# A nanobody against ribosomal protein bS16

The target is the bacterial small ribosomal subunit protein bS16.

Target sequence: MSVKIRLKRMGMKKKPFYRVVVADERSPRDGRFIEEIGYYDPMTEPATVKIDVESAKQWLKNGAQPTDTARVLLKKSGVIEG

Starting nanobody, numbered sequentially along the chain: QLQLVESGGGLVQAGGSLRLSCTASGSVSTMGWFRQGPGKEREFVASIQWSDGTTYYADSVKGRFTISRDNAKNTLYLQMNSLKSEDTAVYYCAARADIPGEVSRRHWGKGTRVTVSS

The predicted pose of the binder on its target:
Amino acid sequence: MSVKIRLKRMGMKKKPFYRVVVADERSPRDGRFIEEIGYYDPMTEPATVKIDVESAKQWLKNGAQPTDTARVLLKKSGVIEG
Amino acid sequence: QLQLVESGGGLVQAGGSLRLSCTASGSVSTMGWFRQGPGKEREFVASIQWSDGTTYYADSVKGRFTISRDNAKNTLYLQMNSLKSEDTAVYYCAARADIPGEVSRRHWGKGTRVTVSS
Repeated sequence: MSVKIRLKRMGMKKKPFYRVVVADERSPRDGRFIEEIGYYDPMTEPATVKIDVESAKQWLKNGAQPTDTARVLLKKSGVIEG
Repeated sequence: QLQLVESGGGLVQAGGSLRLSCTASGSVSTMGWFRQGPGKEREFVASIQWSDGTTYYADSVKGRFTISRDNAKNTLYLQMNSLKSEDTAVYYCAARADIPGEVSRRHWGKGTRVTVSS
């Protein structure tokens, strides 16, 4: 099973909010995911990043591949090194 | 504090079946099962979204295991059929509390041992 850690866009037009989710790589970008492990709110100052670090590390150990944008958030949260 | 109580583990012959249960003490947004085999990392088995019943399965158990829920009893089930020796593990119930506007950490039960003999 190929699993990705990726961002799912939420929120309203011009007010983006992102869920950090674990999903099967073959799942369409229709909002279906295995687990939500965090969120990213770019509209706060400073921007808010909240990640369940233990769950993220477990998924990485289980072979999940972060997208480039998710990787940035994982680095900011200390899940992976920089 | 969310409490999770599992039951249903045991010893079973290959090809057999077991049903695991897990009761949560409070509101949950997601529940699921993980397992840890001898010398292995804890790995995902199956999950269910509490609001709409959407399920996910690891490829290794798809078609053999069925996750389900009973909302009235706040209870999660895992029906395990066609068991293989590779399914031997401690099975852990996991859940996230339903807290509006937050991603809570994952909560764990104590685990229930499943042993599949040849």

Every complex described here is a model, and every binding outcome is a prediction from those models, not a measurement.

## Contacts along the target's strand and helix

What happens when the binder changes Y to D at position 56 and V to H at position 103? Y56 lies against target F33 and I34 and hydrogen-bonds to the F33 backbone, while V103 rests on target E36, I37 and G38. The pair is predicted to diminish binding greatly, so the starting design remains the current lead. No reliable pose emerges, perhaps because two nonpolar contacts turn polar at once.

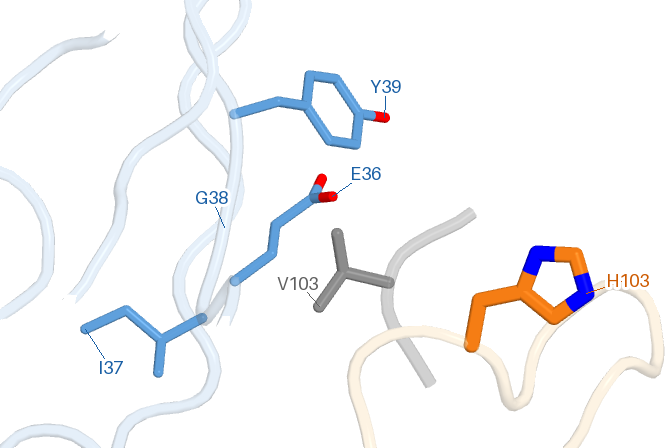
V to H at binder position 103, overlaid on the earlier pose, with the old side chain gray, the new one orange and target E36, I37, G38 and Y39 blue. In every panel, a dashed line is a polar contact in that particular model; the description keeps to bonds found in a majority of the models.

How does D to A at position 98 fare? Binder D98 has no steady contact with the target. Predicted binding is essentially unchanged, and the mutation is not kept. Alanine finds no partner either, though binder Y56 gains a contact with target R32, and binder R106 a backbone hydrogen bond to target D52.

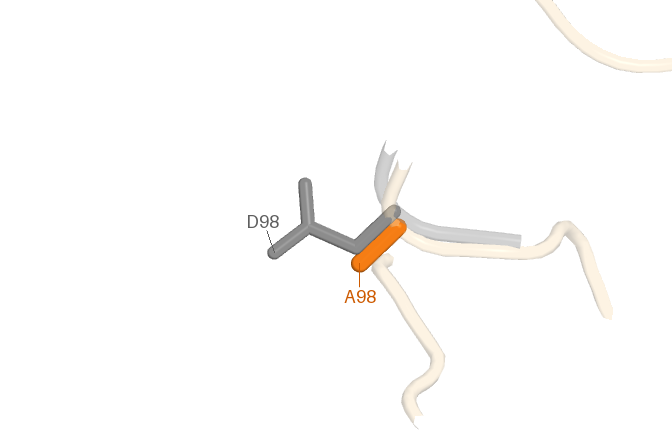
D to A at binder position 98, with no target residue close enough to draw.

What about R to N at position 96 with R to L at position 106? Both binder arginines form salt bridges with target E35 and hydrogen bonds with S55. R96 also pairs with target D52 and bonds to the E36 backbone, while R106 bonds to target Q58. This step is expected to hurt badly and is dropped. The model cannot place the variant confidently, plausibly because the acidic patch loses both positive partners.

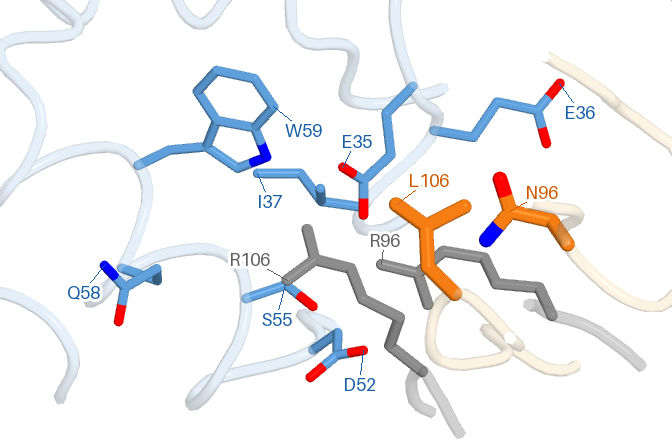
R to N at binder position 96 and R to L at 106, near target E35, D52, S55 and Q58.

What does R to Y at position 106 do alone? The arginine touches target E35, S55 and Q58. By the model, the variant is far less likely to bind, and the current lead stands. No dependable pose is found. Tyrosine can hydrogen-bond, but probably cannot stand in for a flexible positive side chain beside target E35.

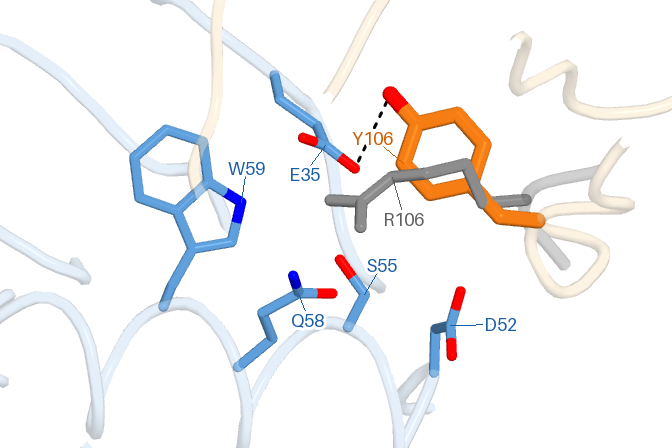
R to Y at binder position 106, near target E35, S55 and Q58.

What follows from V to I at position 28 and D to E at position 98? Neither binder residue touches the target consistently. The prediction hardly moves, and the pair is set aside. Both replacements are a carbon larger and still lack steady contacts, which may explain the indifference.

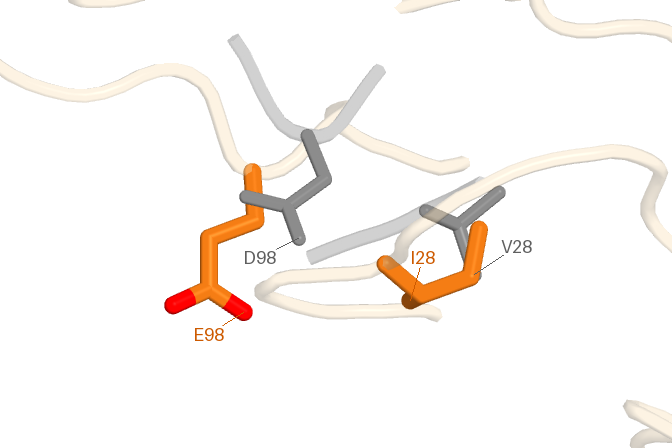
V to I at binder position 28 and D to E at 98, with no target residue in drawing range.

And Q to E at position 49 with D to K at position 98? Binder Q49 only grazes target F33 and I34, and binder D98 has no regular partner. Expected binding stays about level, so neither mutation is kept. Neither new residue engages the target steadily. Elsewhere, the two contacts gained with alanine at 98 reappear, and binder D59 loses its bond to the target M1 backbone. Charge at position 98 seems to matter little.

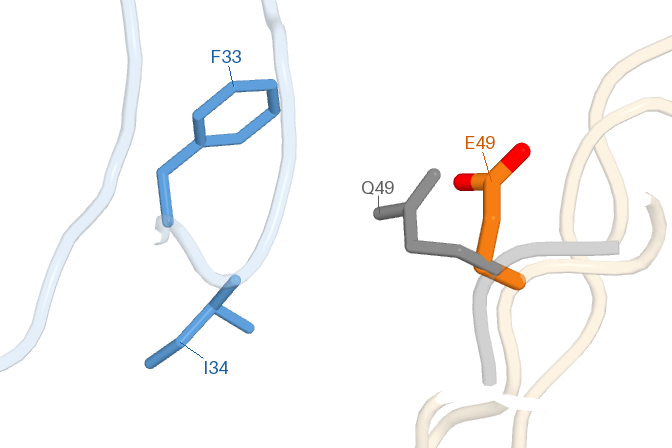
Q to E at binder position 49, beside target F33 and I34.

## Around target E35

What is the effect of R to Y at position 96 with I to V at position 99? Binder R96 bridges target E35 and D52, whereas binder I99 makes no lasting contact. The step is predicted to impair binding severely and is discarded. It yields no trustworthy pose. The lost charge is the likelier cause, although this pair cannot separate the two mutations.

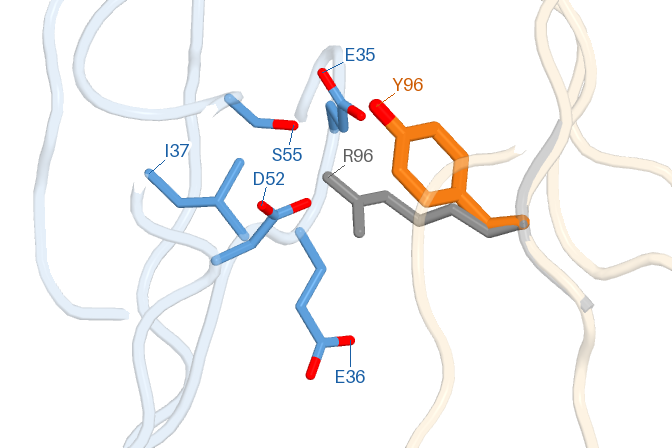
R to Y at binder position 96, overlaid on the earlier pose near target E35, D52 and S55.

What does T to I at position 30 do? Binder T30 has no steady hold on the target. The mutation is predicted to improve binding, and this variant becomes the current lead. I30 now rests against target E35. Glutamate has a nonpolar stem below its charged tip, which the larger, more hydrophobic isoleucine may cover.

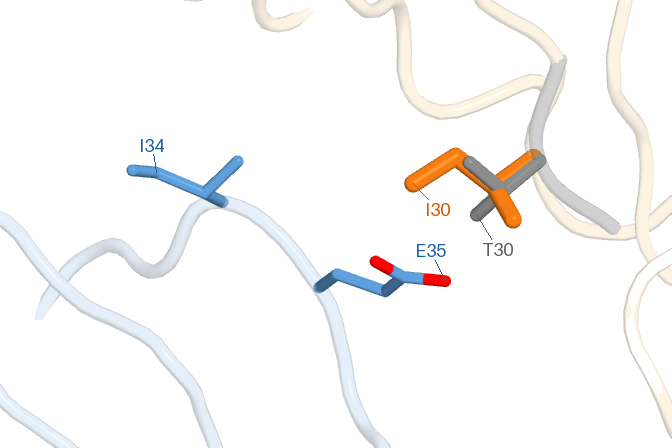
T to I at binder position 30, beside target I34 and E35.

How do R to E at position 96 and V to S at position 103 fare? Binder R96 pairs with target E35 and D52, and binder V103 covers target E36 through G38. The model makes binding far less likely, so both are rejected. No convincing pose remains. Glutamate would presumably repel the target's acids, and serine offers less packing surface than valine.

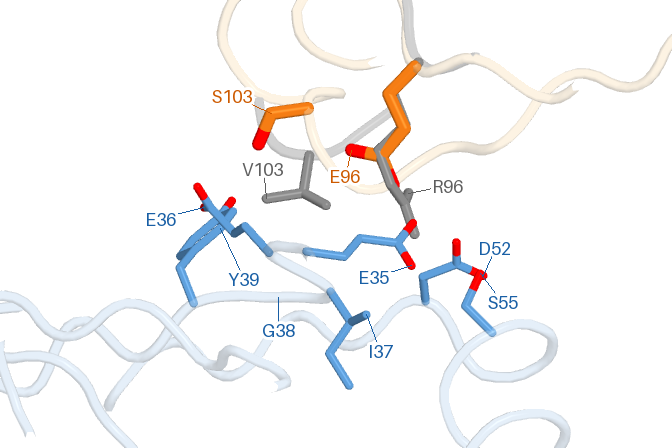
R to E at binder position 96 and V to S at 103, overlaid on the earlier pose near target E35 through Y39 and D52.

## Target F33, I34 and the neighboring acids

What comes of V to I at position 28 together with S to R at position 47? Binder V28 has no steady contact, and binder S47 just brushes target I34. The pair is predicted to boost binding, and both mutations join I30 in the current lead.

R47 hydrogen-bonds to the backbone of target F33 and I34, while I28 still has no partner. Arginine's reach is therefore the likelier explanation, though this step does not isolate it. Binder D59 gains a salt bridge with target R26 but also approaches the like-charged D24. Binder I30, F34 and R106 lose their packing against target E35, Q58 and S55, respectively.

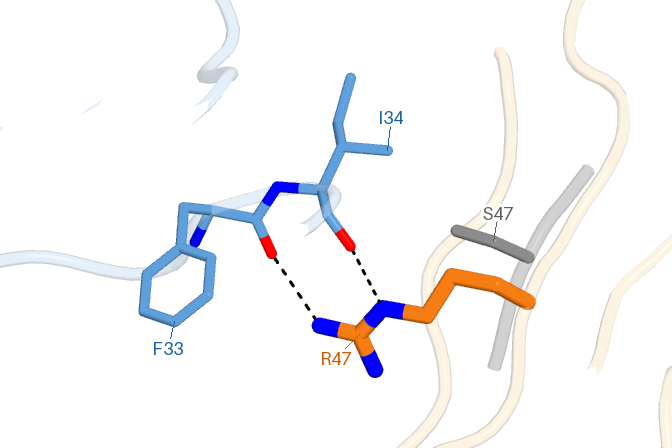
S to R at binder position 47, beside target F33 and I34.

What about R to W at position 96 with R to N at position 106? In the current lead both arginines pair with target E35, and R96 also reaches target D52 and S55. This combination is expected to hurt greatly and is not adopted. The model settles on no clear pose, probably because neither neutral replacement can form a salt bridge.

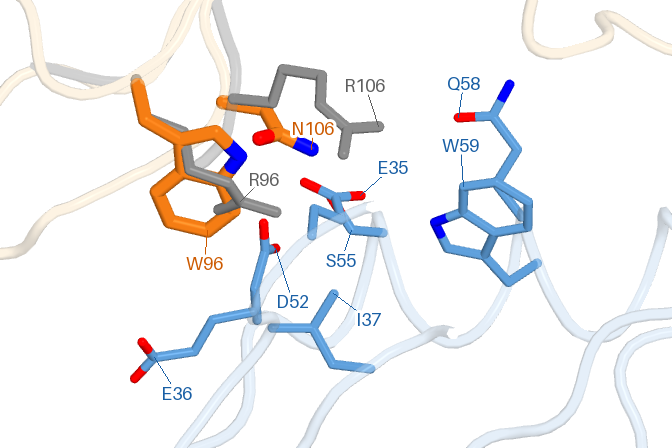
R to W at binder position 96 and R to N at 106, overlaid on the earlier pose near target E35, D52, S55 and Q58.

What happens with Y to F at position 56 and R to K at position 106? Binder Y56 lies across target R32, F33 and I34, and binder R106 pairs with target E35. The step is predicted to diminish binding, so the current lead stays. K106 preserves the salt bridge, while F56 touches target R32 and I34 but no longer F33. That reduced packing may be the cost, though lysine could share the blame.

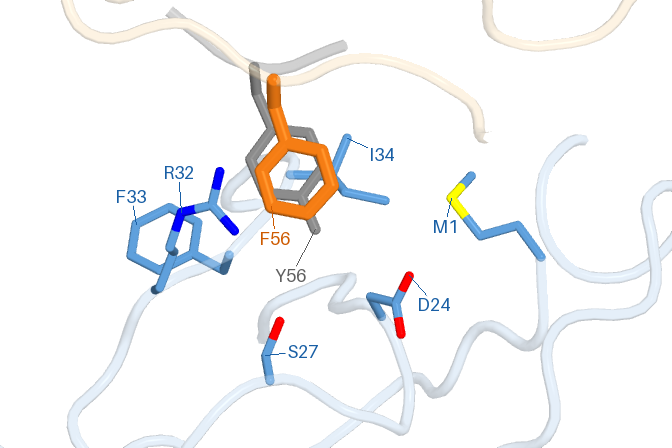
Y to F at binder position 56, near target D24, R32, F33 and I34.

How does R to K at position 96 fare alone? The arginine forms salt bridges with target E35 and D52 and a hydrogen bond with S55. Lysine is predicted to impair binding sharply and is not kept. It retains both salt bridges, rests on target E35 and bonds to the E36 backbone, but misses S55. Among other shifts, binder Y56 leaves target R32 and F33 and bonds to D24. Charge alone seems insufficient, and arginine's broad, forked tip may help align the wider interface.

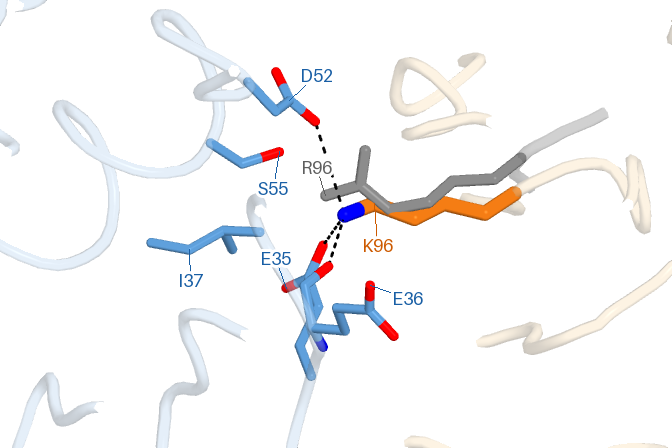
R to K at binder position 96, near target E35, E36, D52 and S55.

What does R to V at position 47 do? Binder R47 bonds to the backbone of target F33 and I34. By the model, the variant is much less likely to bind, and arginine stays. Valine only skims target I34, and binder T55 loses its backbone hydrogen bond to target R32. Contacts gained with target E35, Q58 and N62 apparently do not compensate, which suggests that position 47 needs a long hydrogen-bond donor.

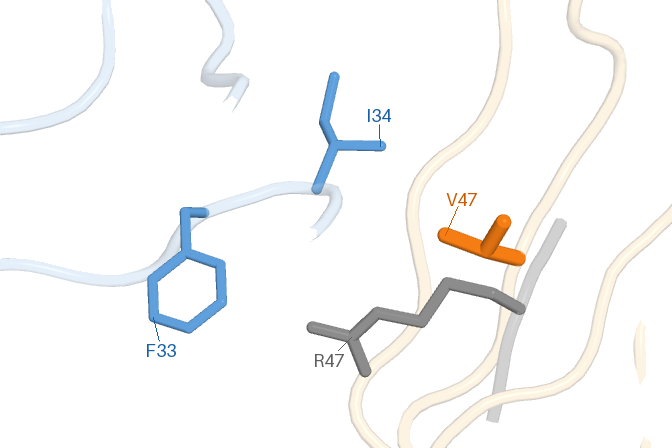
R to V at binder position 47, beside target F33 and I34.

## Target D52, E35 and the loop at R32

What follows from R to K at position 105 with R to N at position 106? Binder R105 makes glancing contact with target D52, and binder R106 pairs with target E35. The pair is expected to hurt severely and is dropped. The variant has no reliable placement. Losing the salt bridge seems a likelier cause than swapping one positive residue for another.

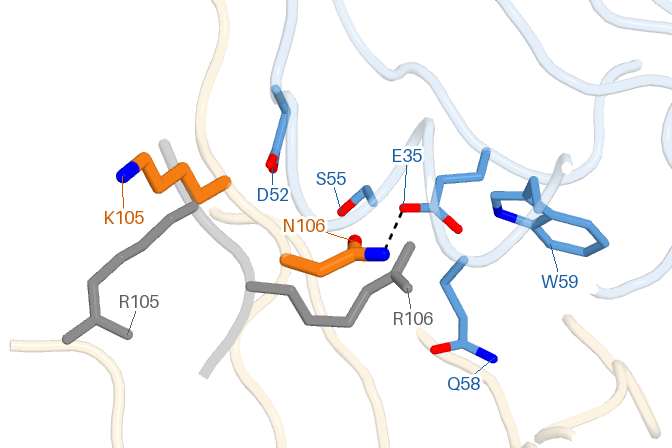
R to K at binder position 105 and R to N at 106, near target E35, D52, S55 and Q58.

What does R to Y at position 96 do by itself? The arginine holds target E35, D52 and S55. The mutation is predicted to diminish binding greatly, leaving the current lead in place. No dependable pose appears, presumably because a neutral ring cannot satisfy the two acids. This mutation could thus account for the earlier result when it was paired with valine at 99.

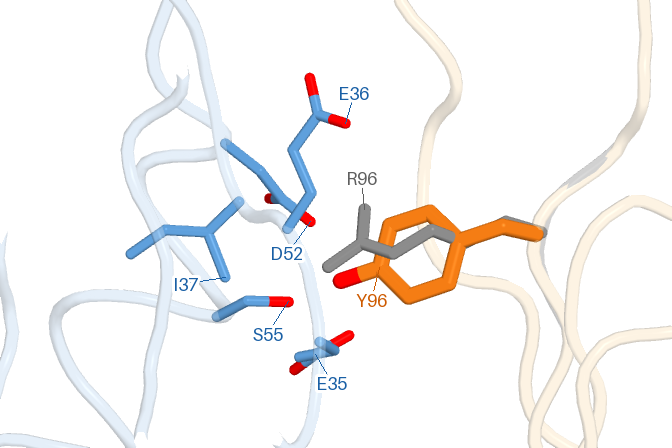
R to Y at binder position 96, overlaid on the earlier pose beside target E35, D52 and S55.

And T to D at position 55 with R to S at position 106? Binder T55 makes a backbone hydrogen bond to target R32, and binder R106 a salt bridge with target E35. Binding becomes far less likely, by the model, and neither mutation is retained. The pose is uncertain. The step removes a positive charge and adds a negative one, which may suit this partly acidic surface poorly.

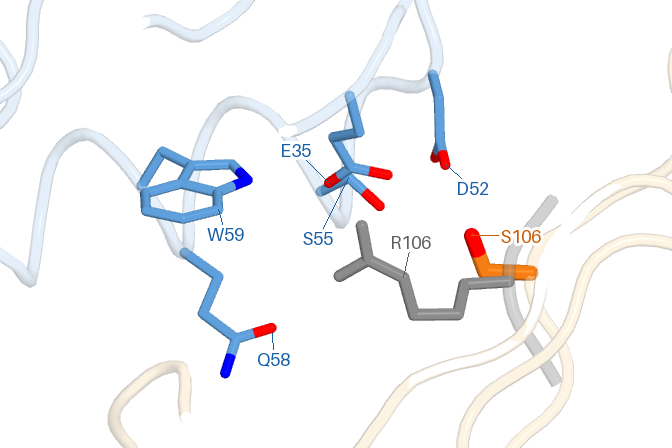
R to S at binder position 106, overlaid on the earlier pose near target E35, S55 and Q58.

How do R to W at position 96 and S to N at position 104 fare? Binder R96 engages target E35, D52 and S55, while binder S104 scarcely reaches target D52. The step is predicted to impair binding heavily and is discarded. No clear pose forms. As with the other replacements at 96, losing arginine is the probable cause.

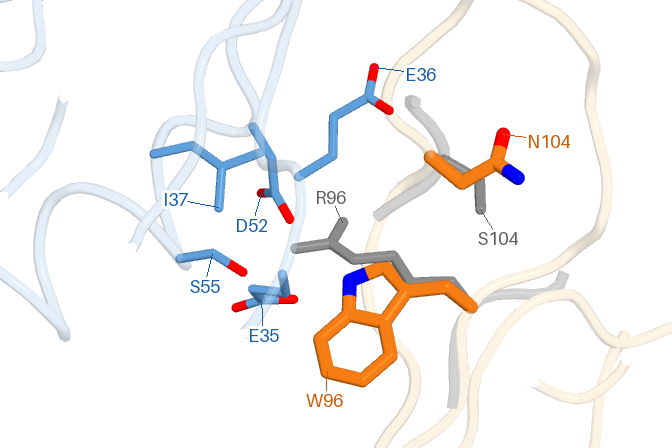
R to W at binder position 96 and S to N at 104, overlaid on the earlier pose near target E35, D52 and S55.

What comes of R to S at position 47 with P to Y at position 100? Binder R47 bonds to the backbone of target F33 and I34, and binder P100 has no steady contact. The pair is expected to hurt greatly, so the current lead holds. S47 merely brushes target I34, and Y100 finds no partner. Binder T55 loses its bond to target R32, although binder I30, F34 and Y56 regain earlier contacts. The result resembles that of valine at 47, but removing proline may also alter its loop.

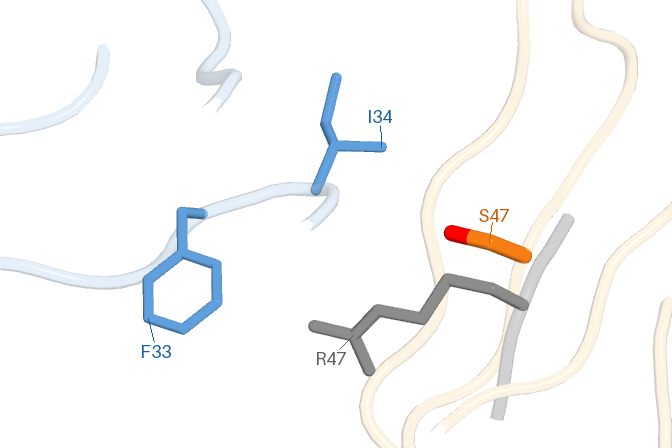
R to S at binder position 47, beside target F33 and I34.

## The whole interface

The best design carries V to I at position 28, T to I at position 30 and S to R at position 47. By the model, it is far more likely to bind than the starting nanobody, and its interface is predicted with moderate confidence.

Its sequence: QLQLVESGGGLVQAGGSLRLSCTASGSISIMGWFRQGPGKEREFVARIQWSDGTTYYADSVKGRFTISRDNAKNTLYLQMNSLKSEDTAVYYCAARADIPGEVSRRHWGKGTRVTVSS

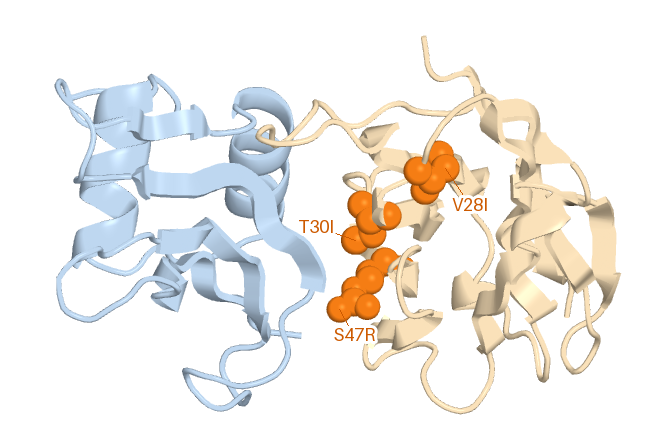
The final complex, with the target pale blue, the binder pale orange and the side chains that differ from the start as orange spheres.

What does this target want from a binder? The predictions favor arginine at three binder positions. R96 pairs with target E35 and D52 and bonds to S55, and even lysine is a poor substitute. R106 adds another salt bridge to target E35; lysine can preserve it, but appears only in a pair predicted to impair binding. R47 reaches the backbone of target F33 and I34.

Around these, the favored design uses aromatic and nonpolar side chains: binder F44 on target I34 and W59, binder Y56 on target R32 through I34, binder V103 on target E36 through G38, and binder W108 on target Q58. Binder D59 pairs with target R26, and binder R42 and T55 add backbone hydrogen bonds. None of these is tested alone. Isoleucine at 30 is expected to help, although its contact does not persist, while positions 28, 49 and 98 appear tolerant of the mutations tried.

The predictions argue against replacing R96, shortening R47, or putting neutral or acidic residues in place of the arginines that face the target's acids. With less certainty, they also argue against trading the packing at binder positions 56 and 103 for more polar side chains.